# Editing a minibinder against an AbiEii toxin

The target is the nucleotidyltransferase AbiEii toxin of a type IV toxin-antitoxin system from Glycomyces, or possibly one domain of it.

Target sequence: MNRVRGEIFNGFKLIELLRNHVPQDFNPDDFVIAGSARLWVGGVTRHLSDLDLLARPGSDTWRRAKELAFIHAPVFLDEPLRVSDYSGDKIARLYAGVVEVCDKWVLPGSDTHELIDHADVFDGFRYLTVADVVAYKRYLNRPKDHADLRVLAGFGYGTGFEPVRR

Starting binder sequence: MKWYLVRKLKDENGKEYFLIVILYEDGSPSRKLVPAEGLEGLSDKELIEKSRRGELPPVDEEKMREVVDENIELFFPSPIDYKPID

Predicted starting complex, target first:
């Protein structure tokens, strides 16, 4: 399969999808929207192709995400729980991986509760702070992470990368 | 036999199919994608019964994955809900 799923969706549709799961499946106090979504909601980037959610360990949100993954997997011909290449932790996959949920952050030594408690709030949802996004993108060090760090530097955030001209 | 889901999907050429998912009591799934031609008048229950009797030859798994991936948006924004088999 060569289709890139993120090219089909936009950030507004992704947030609407997430809102339809609240509060029935997910509690906004129990998770944070991780990854590049913070850049999108902050106007730094124009595209958001998927959602990565980080749920409090032991929370009903994490338990429910795993249950939903098993409901979704037969429809989407997917594995409900994949193993992270970076941490070895389980990741619940919803909507063929368009929404992924885990209870441990990829950055070693991080505390999921603190990441959630200190998050930025936009329209009722928690997002990782820009500082936390920078930290994990520097850790993962992928070409797409470099691109994001250069854009962030152009907005004046300290990233260790040279800014992209606007 | 415990729960089911039936959805009509289209491939990139507009050809229509039924996705038929059955969840059995032991937790195992059965997934089939069948061409919709000639089946448009059947209820979900009739499709399920024909499928269980082996009367609906499915497309292969590679084609089914392609069609399902092309239709992910049809599952937005509603939850995926299986229905009980009577």
């Amino acid at each position: 399969m060569n289709r890139v799923r993120g090219e089909i969706f936009n950030g507004f549709k992704l947030i609407e999808l997430l809102r339809n799961h609240v509060p029935q499946d997910f509690n906004p106090d129990d998770f944070v929207i991780a990854g590049s979504a913070r850049l999108w909601v902050g106007g730094v980037t124009r595209h958001l192709s998927d959602l990565d959610l980080l749920a409090r360990p032991g929370s009903d949100t994490w338990r429910r995400a795993k249950e939903l993954a098993f409901i979704h997997a037969p429809v989407f011909l997917d594995e409900p729980l994949r193993v992270s290449d970076y941490s070895g932790d389980k990741i619940a996959r919803l909507y063929a991986g368009v929404v992924e949920v885990c209870d441990k952050w990829v950055l070693p030594g991080s505390d999921t509760h603190e990441l959630i408690d200190h998050a930025d709030v936009f329209d009722g949802f928690r997002y990782l702070t820009v500082a936390d996004v920078v930290a994990y993108k520097r850790y993962l060090n992928r070409p797409k992470d470099h691109a994001d760090l250069r854009v962030l530097a152009g907005f004046g955030y300290g990233t260790g990368f040279e800014p992209v001209r606007r | 036999m415990k729960w089911y889901l039936v959805r009509k999907l289209k491939d990139e050429n507009g050809k229509e199919y039924f996705l038929i998912v059955i969840l059995y009591e032991d937790g195992s799934p059965s997934r089939k994608l069948v061409p919709a031609e000639g089946l448009e008048g059947l209820s979900d229950k009739e499709l399920i019964e024909k499928s269980r009797r082996g009367e609906l030859p499915p497309v292969d798994e590679e084609k089914m994955r392609e069609v399902v991936d092309e239709n992910i948006e049809l599952f937005f924004p509603s939850p995926i809900d299986y229905k009980p088999i009577d």

Every structure and outcome described here comes from computation, and no affinity has been measured.

## Candidate 1

Binder edits Leu23→Asp and Glu70→Gln together score below the parent, meaning the best design so far. In the parent, strand residue Leu23 packs against target Pro74, while Glu70, on the second helix, only grazes target Arg3. The candidate has no reliable pose. A charged aspartate is a poor match for a proline ring, but the two edits' effects cannot be separated.

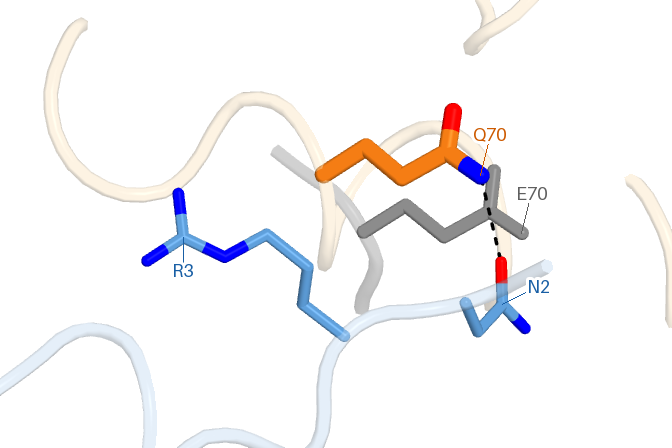
Binder Glu70→Gln near target Asn2 and Arg3, with the old side chain gray, the new one orange and target residues blue. Each close-up shows one of several predicted models, with close polar atoms joined by dashes; the text goes by what most predictions agree on, which may be fewer bonds.

## Candidate 2

With Phe75→Ile in the binder's second helix, predicted binding is much weaker. The parent's ring rests on target Val75 and Phe76, and the model cannot confidently place the binder without it. Isoleucine is also hydrophobic, but its shorter, branched shape probably cannot cover the same surface.

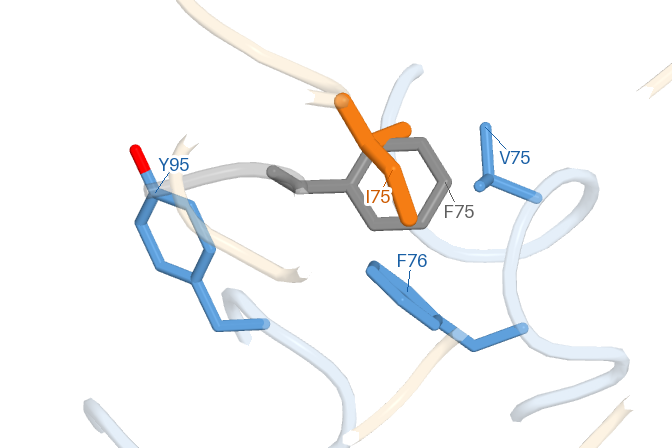
Binder Phe75→Ile with target Val75, Phe76 and Tyr95.

## Candidate 3

The binder edit Ile72→Glu is predicted to be very harmful. From the second helix, Ile72 packs against target Arg5, Phe9 and Phe76, whereas the glutamate version has no dependable pose. Burying a charge beside aromatic rings likely costs more than the nearby arginine can repay.

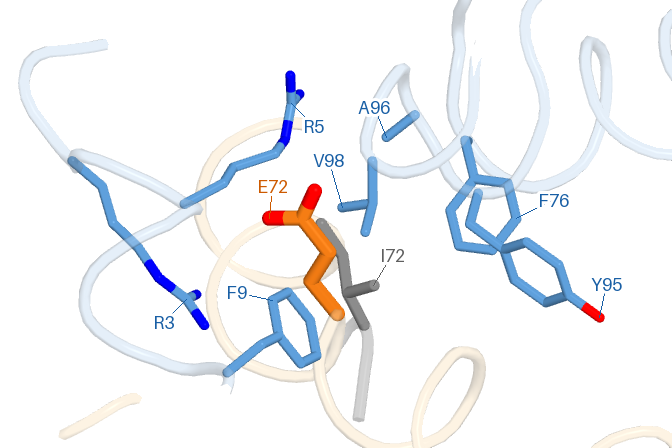
Binder Ile72→Glu, laid onto the parent's pose, with target residues including Arg5, Phe9 and Phe76.

## Candidate 4

Glu66→Arg in the binder leaves predicted affinity about the same. The helical glutamate only brushes target Met1, and arginine finds no lasting partner. Although binder Phe76 loses its contact with target Phe9, position 66 seems peripheral enough to tolerate a charge reversal. The parent is kept.

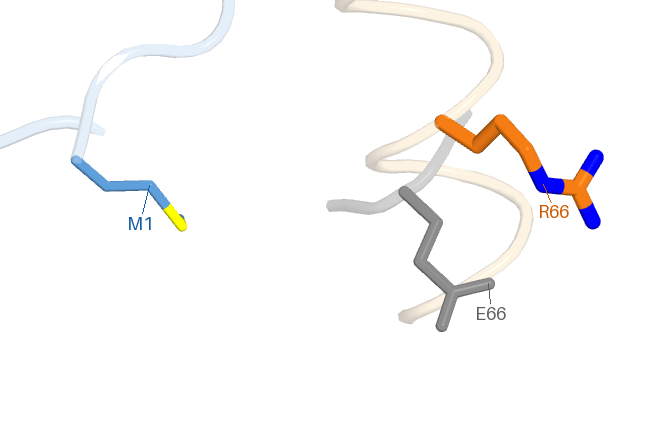
Binder Glu66→Arg near target Met1.

## Candidate 5

Ser51→Ala, in the binder's first helix, is predicted to be harmless but brings no gain. Neither side chain makes steady contact with the target, so removing the hydroxyl presumably matters little to the interface. Serine stays.

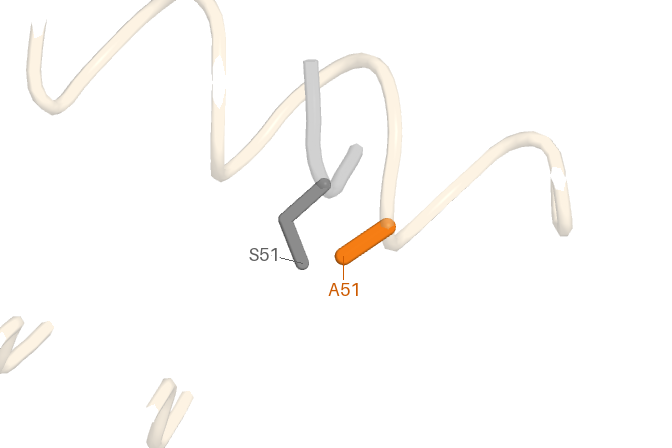
Binder Ser51→Ala, with no target residue close enough to be drawn.

## Candidate 6

When the binder carries Ile72→Ala and Phe75→Met, the modelled interface deteriorates sharply. Both original side chains press on target Phe76, and the candidate's placement is uncertain. Alanine removes bulk and methionine replaces a rigid ring with a flexible chain, so either or both could loosen this hydrophobic cluster.

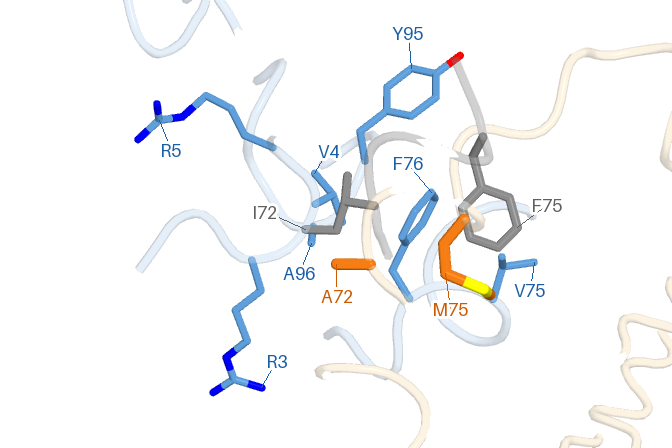
Binder Ile72→Ala and Phe75→Met with target residues including Arg5, Val75, Phe76 and Tyr95.

## Candidate 7

Predicted affinity falls with the binder edits Glu66→Met and Glu70→Asp. The parent's glutamates make only glancing contact with target Met1 and Arg3, respectively, yet the candidate lacks a trustworthy pose. Such marginal contacts do not explain the loss.

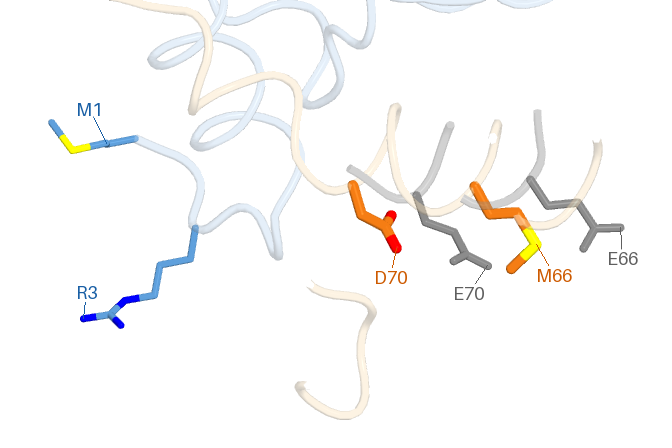
Binder Glu70→Asp and Glu66→Met near target Met1 and Arg3.

## Candidate 8

Binder Phe75→Tyr scores below the parent. Phenylalanine lies against target Val75 and Phe76, while tyrosine yields no convincing pose. The added hydroxyl may be hard to accommodate on this nonpolar surface. The loss is smaller than with isoleucine, suggesting that the site prefers a ring, ideally one without a polar tip.

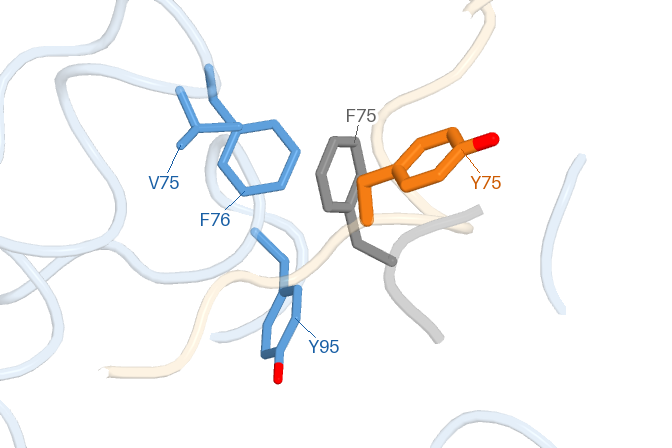
Binder Phe75→Tyr, laid onto the parent's pose, with target Val75, Phe76 and Tyr95.

## Candidate 9

With Arg31→Lys and Glu70→Asn in the binder, predicted binding is stronger. On the third strand, lysine packs against target Pro74 and Leu77 as arginine did, and asparagine still only skims target Arg3. The gains lie elsewhere: binder Leu5 and Leu19 reach target Val75, and binder Val68 reaches target Leu77.

The slimmer lysine may let the surfaces settle closer, though neither edit can be credited alone. Both are carried forward in the new parent.

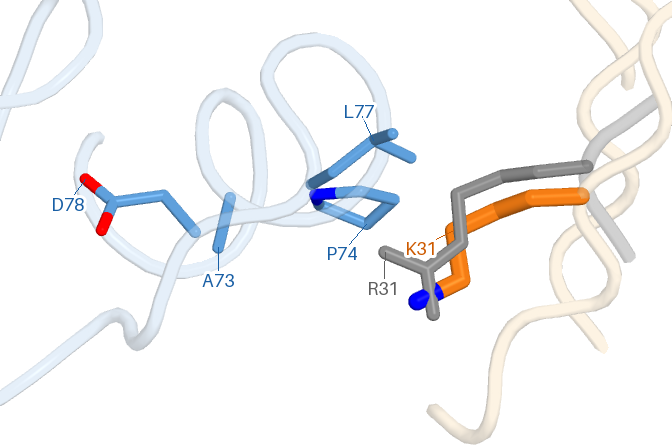
Binder Arg31→Lys with target Ala73, Pro74, Leu77 and Asp78.

## Candidate 10

Binder Pro77→Gln makes predicted affinity rise markedly. The parent's proline, in the second helix, lightly touches target Leu17 and Asn20, and glutamine has no steady target contact at all. Its neighbours gain instead: binder Ile72 and Phe75 now pack against target Tyr95, and binder Glu73 forms a salt bridge with target Lys13.

Proline restricts the backbone and cannot donate a helical hydrogen bond. Replacing it plausibly lets the helix seat its other side chains better. This candidate becomes the parent.

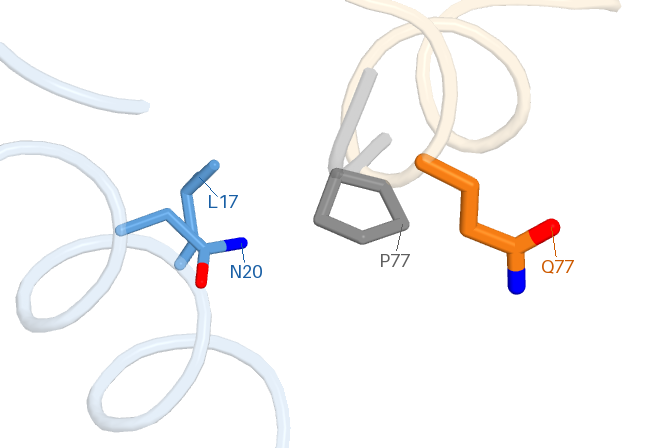
Binder Pro77→Gln near target Leu17 and Asn20.

## Candidate 11

Predicted binding is essentially unchanged by Leu23→Met in the binder. Methionine packs against target Pro74 just as leucine does, so this strand position appears to accept either nonpolar shape. Leucine is retained.

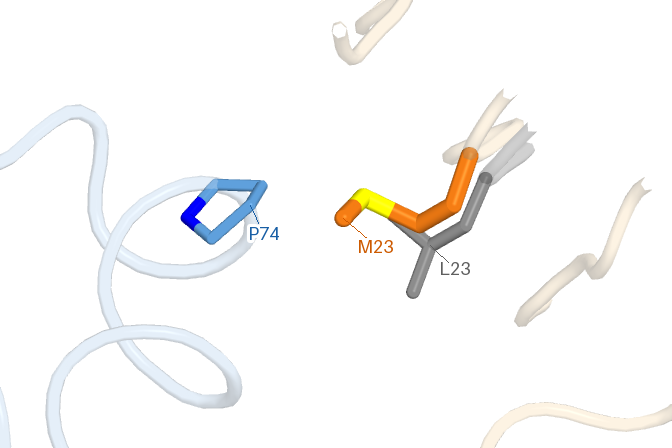
Binder Leu23→Met with target Pro74.

## Candidate 12

The binder edit Phe76→Leu scores far below the parent. The parent's ring reaches from the second helix into a pocket formed by target Phe9, Leu14, Leu17, Tyr95 and Val98. Leucine still touches Phe9, Leu17 and Tyr95 but misses Leu14 and Val98.

The loss spreads: binder Ile72 and Phe75 lose target Tyr95, and Ile72 also loses target Ala96. The large ring probably both fills the pocket and steadies the surrounding helix.

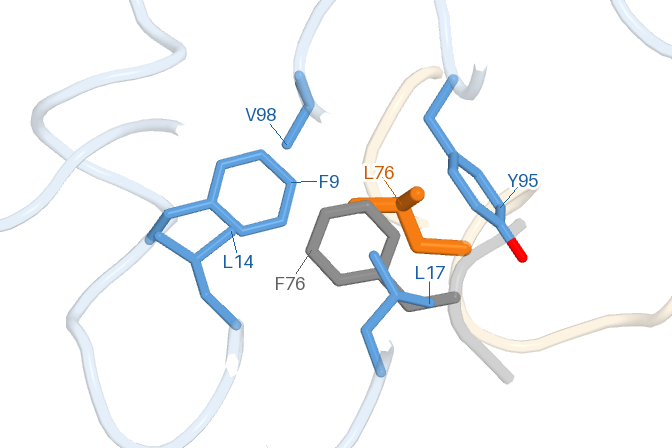
Binder Phe76→Leu with target Phe9, Leu14, Leu17, Tyr95 and Val98.

## Candidate 13

Ile80→Phe and Tyr82→Phe, in the binder's terminal loop, are together predicted to be very harmful. In the parent, Ile80 nestles against target Ile71, His72, Val75 and Phe76, while Tyr82 packs on target Ile71 and hydrogen-bonds to its backbone. The candidate cannot be placed with confidence. Crowding at position 80, loss of the hydroxyl at 82, or both could be responsible.

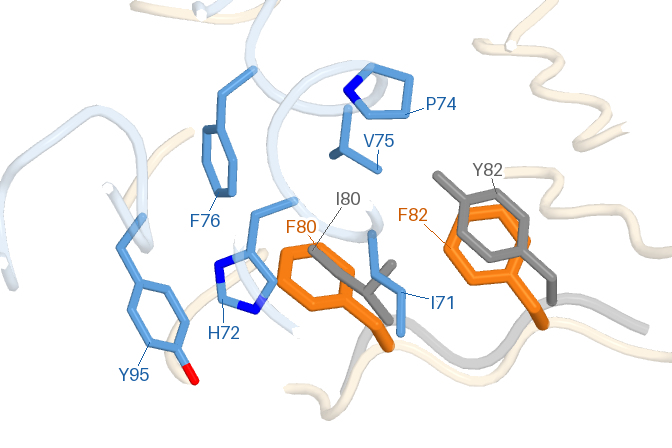
Binder Ile80→Phe and Tyr82→Phe with target residues including Ile71, His72, Val75 and Phe76.

## Candidate 14

With binder Lys31→Ser, the modelled interface holds roughly level. Lysine's packing on target Pro74 and Leu77 gives way to a hydrogen bond from serine to the Pro74 backbone. Binder Val68 loses target Leu77, and binder Ile72 loses target Tyr95. The new bond may offset that packing, and a positive charge seems unnecessary here. Lysine remains in the parent.

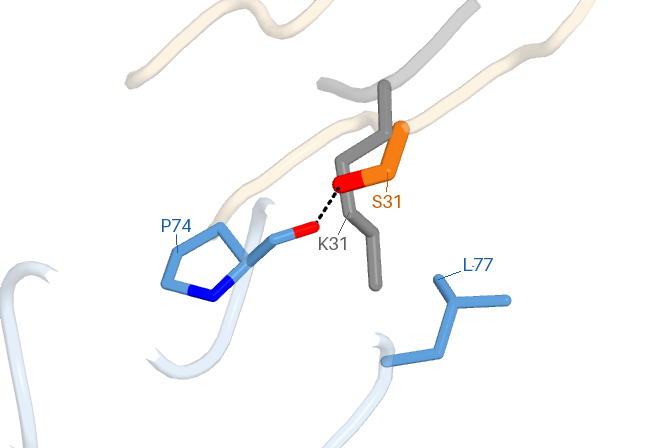
Binder Lys31→Ser with target Pro74 and Leu77.

## Candidate 15

Binder Asp69→Glu is predicted to be harmless, with no real benefit. This helical aspartate forms a salt bridge with target Arg5 in the starting design, but in the current parent it merely grazes target Arg3. Glutamate makes no persistent contact, so there is apparently little to lose. The edit is not kept.

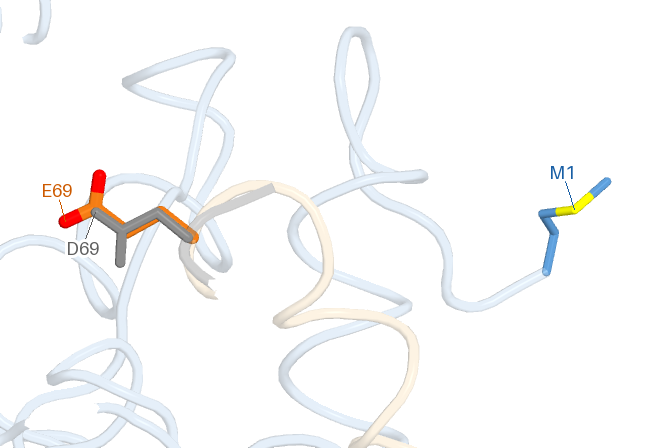
Binder Asp69→Glu near target Met1.

## Candidate 16

Predicted affinity falls steeply when binder Ile72→Ser is combined with Ile80→Phe. The parent's Ile72 packs against target Phe76, Tyr95 and Ala96, whereas serine touches target Ile8 instead. Phe80 keeps the same partners as isoleucine, but the pose shifts.

Binder Leu74 gains target Val75 and Phe76, and binder Phe75 trades target Val75 for Phe9. Binder Phe76 loses target Leu14, and the salt bridge from binder Glu73 to target Lys13 breaks. Shrinking one side chain while enlarging another may tilt the binder into a poorer fit, which the new contacts do not rescue.

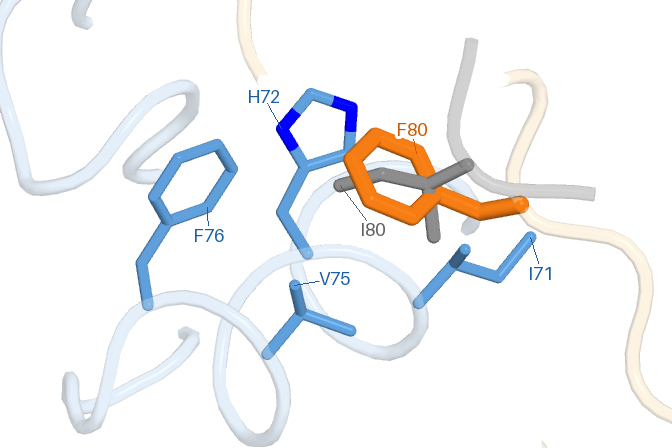
Binder Ile80→Phe with target Ile71, His72, Val75 and Phe76.

## Candidate 17

The binder edits Ile72→Asn and Tyr82→Trp leave predicted binding far weaker. The parent's Ile72 sits on target Phe76, Tyr95 and Ala96, and its Tyr82 hydrogen-bonds to the backbone of target Ile71. No reliable pose emerges for the candidate. Asparagine brings polarity to a hydrophobic patch, and tryptophan is bulkier than tyrosine and lacks its hydroxyl, so either could contribute.

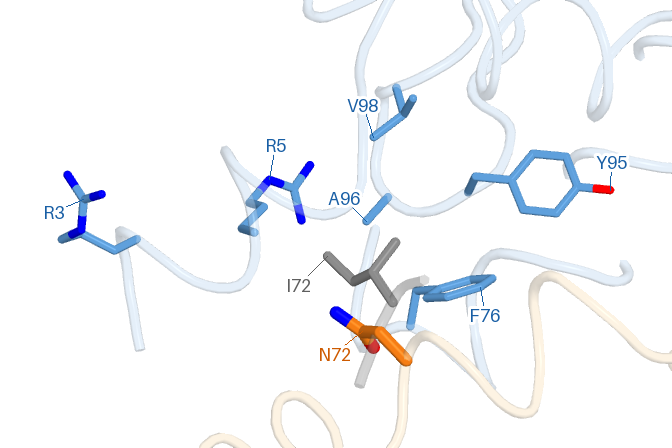
Binder Ile72→Asn with target residues including Phe76, Tyr95 and Ala96.

## The resulting design and what the target wants

The best design overall is candidate 10, carrying Arg31→Lys, Glu70→Asn and Pro77→Gln. It scores far above the starting design, and its predicted interface is confident.

Final binder sequence: MKWYLVRKLKDENGKEYFLIVILYEDGSPSKKLVPAEGLEGLSDKELIEKSRRGELPPVDEEKMREVVDNNIELFFQSPIDYKPID

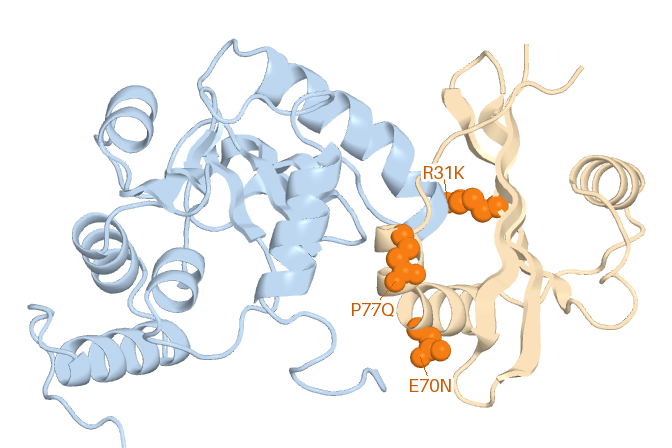
The whole final complex, with the target pale blue, the binder pale orange and the side chains that differ from the start as orange spheres.

The predictions favor a closely fitted hydrophobic face on the binder's second helix. Binder position 76 wants phenylalanine in the pocket lined by target Phe9, Leu14, Leu17, Tyr95 and Val98. Position 75 wants another phenylalanine, against target Val75, Phe76 and Tyr95, and position 72 suits isoleucine, against target Phe76, Tyr95 and Ala96. Beside them, binder Glu73 pairs with target Lys13, and glutamine is favored over proline at position 77, probably for its effect on the backbone.

Around this core, the models favor keeping binder Ile80 and Tyr82 against the target helix bearing Ile71, although edits there appear only in pairs. Binder Leu19, Leu23, Pro29, Met64 and Val68 add nonpolar cover over target Pro74 to Leu77, and binder Arg65 hydrogen-bonds to the backbone of Leu77. There is latitude for methionine at binder position 23, serine at 31, alanine at 51, arginine at 66 and glutamate at 69.

The predictions argue against a negative charge at binder position 72, and every pairing with a small or polar residue there also scores poorly. They likewise disfavor swapping either central phenylalanine for an aliphatic side chain, or adding a hydroxyl at position 75. On this target, hydrophobicity alone appears insufficient without the matching size and shape.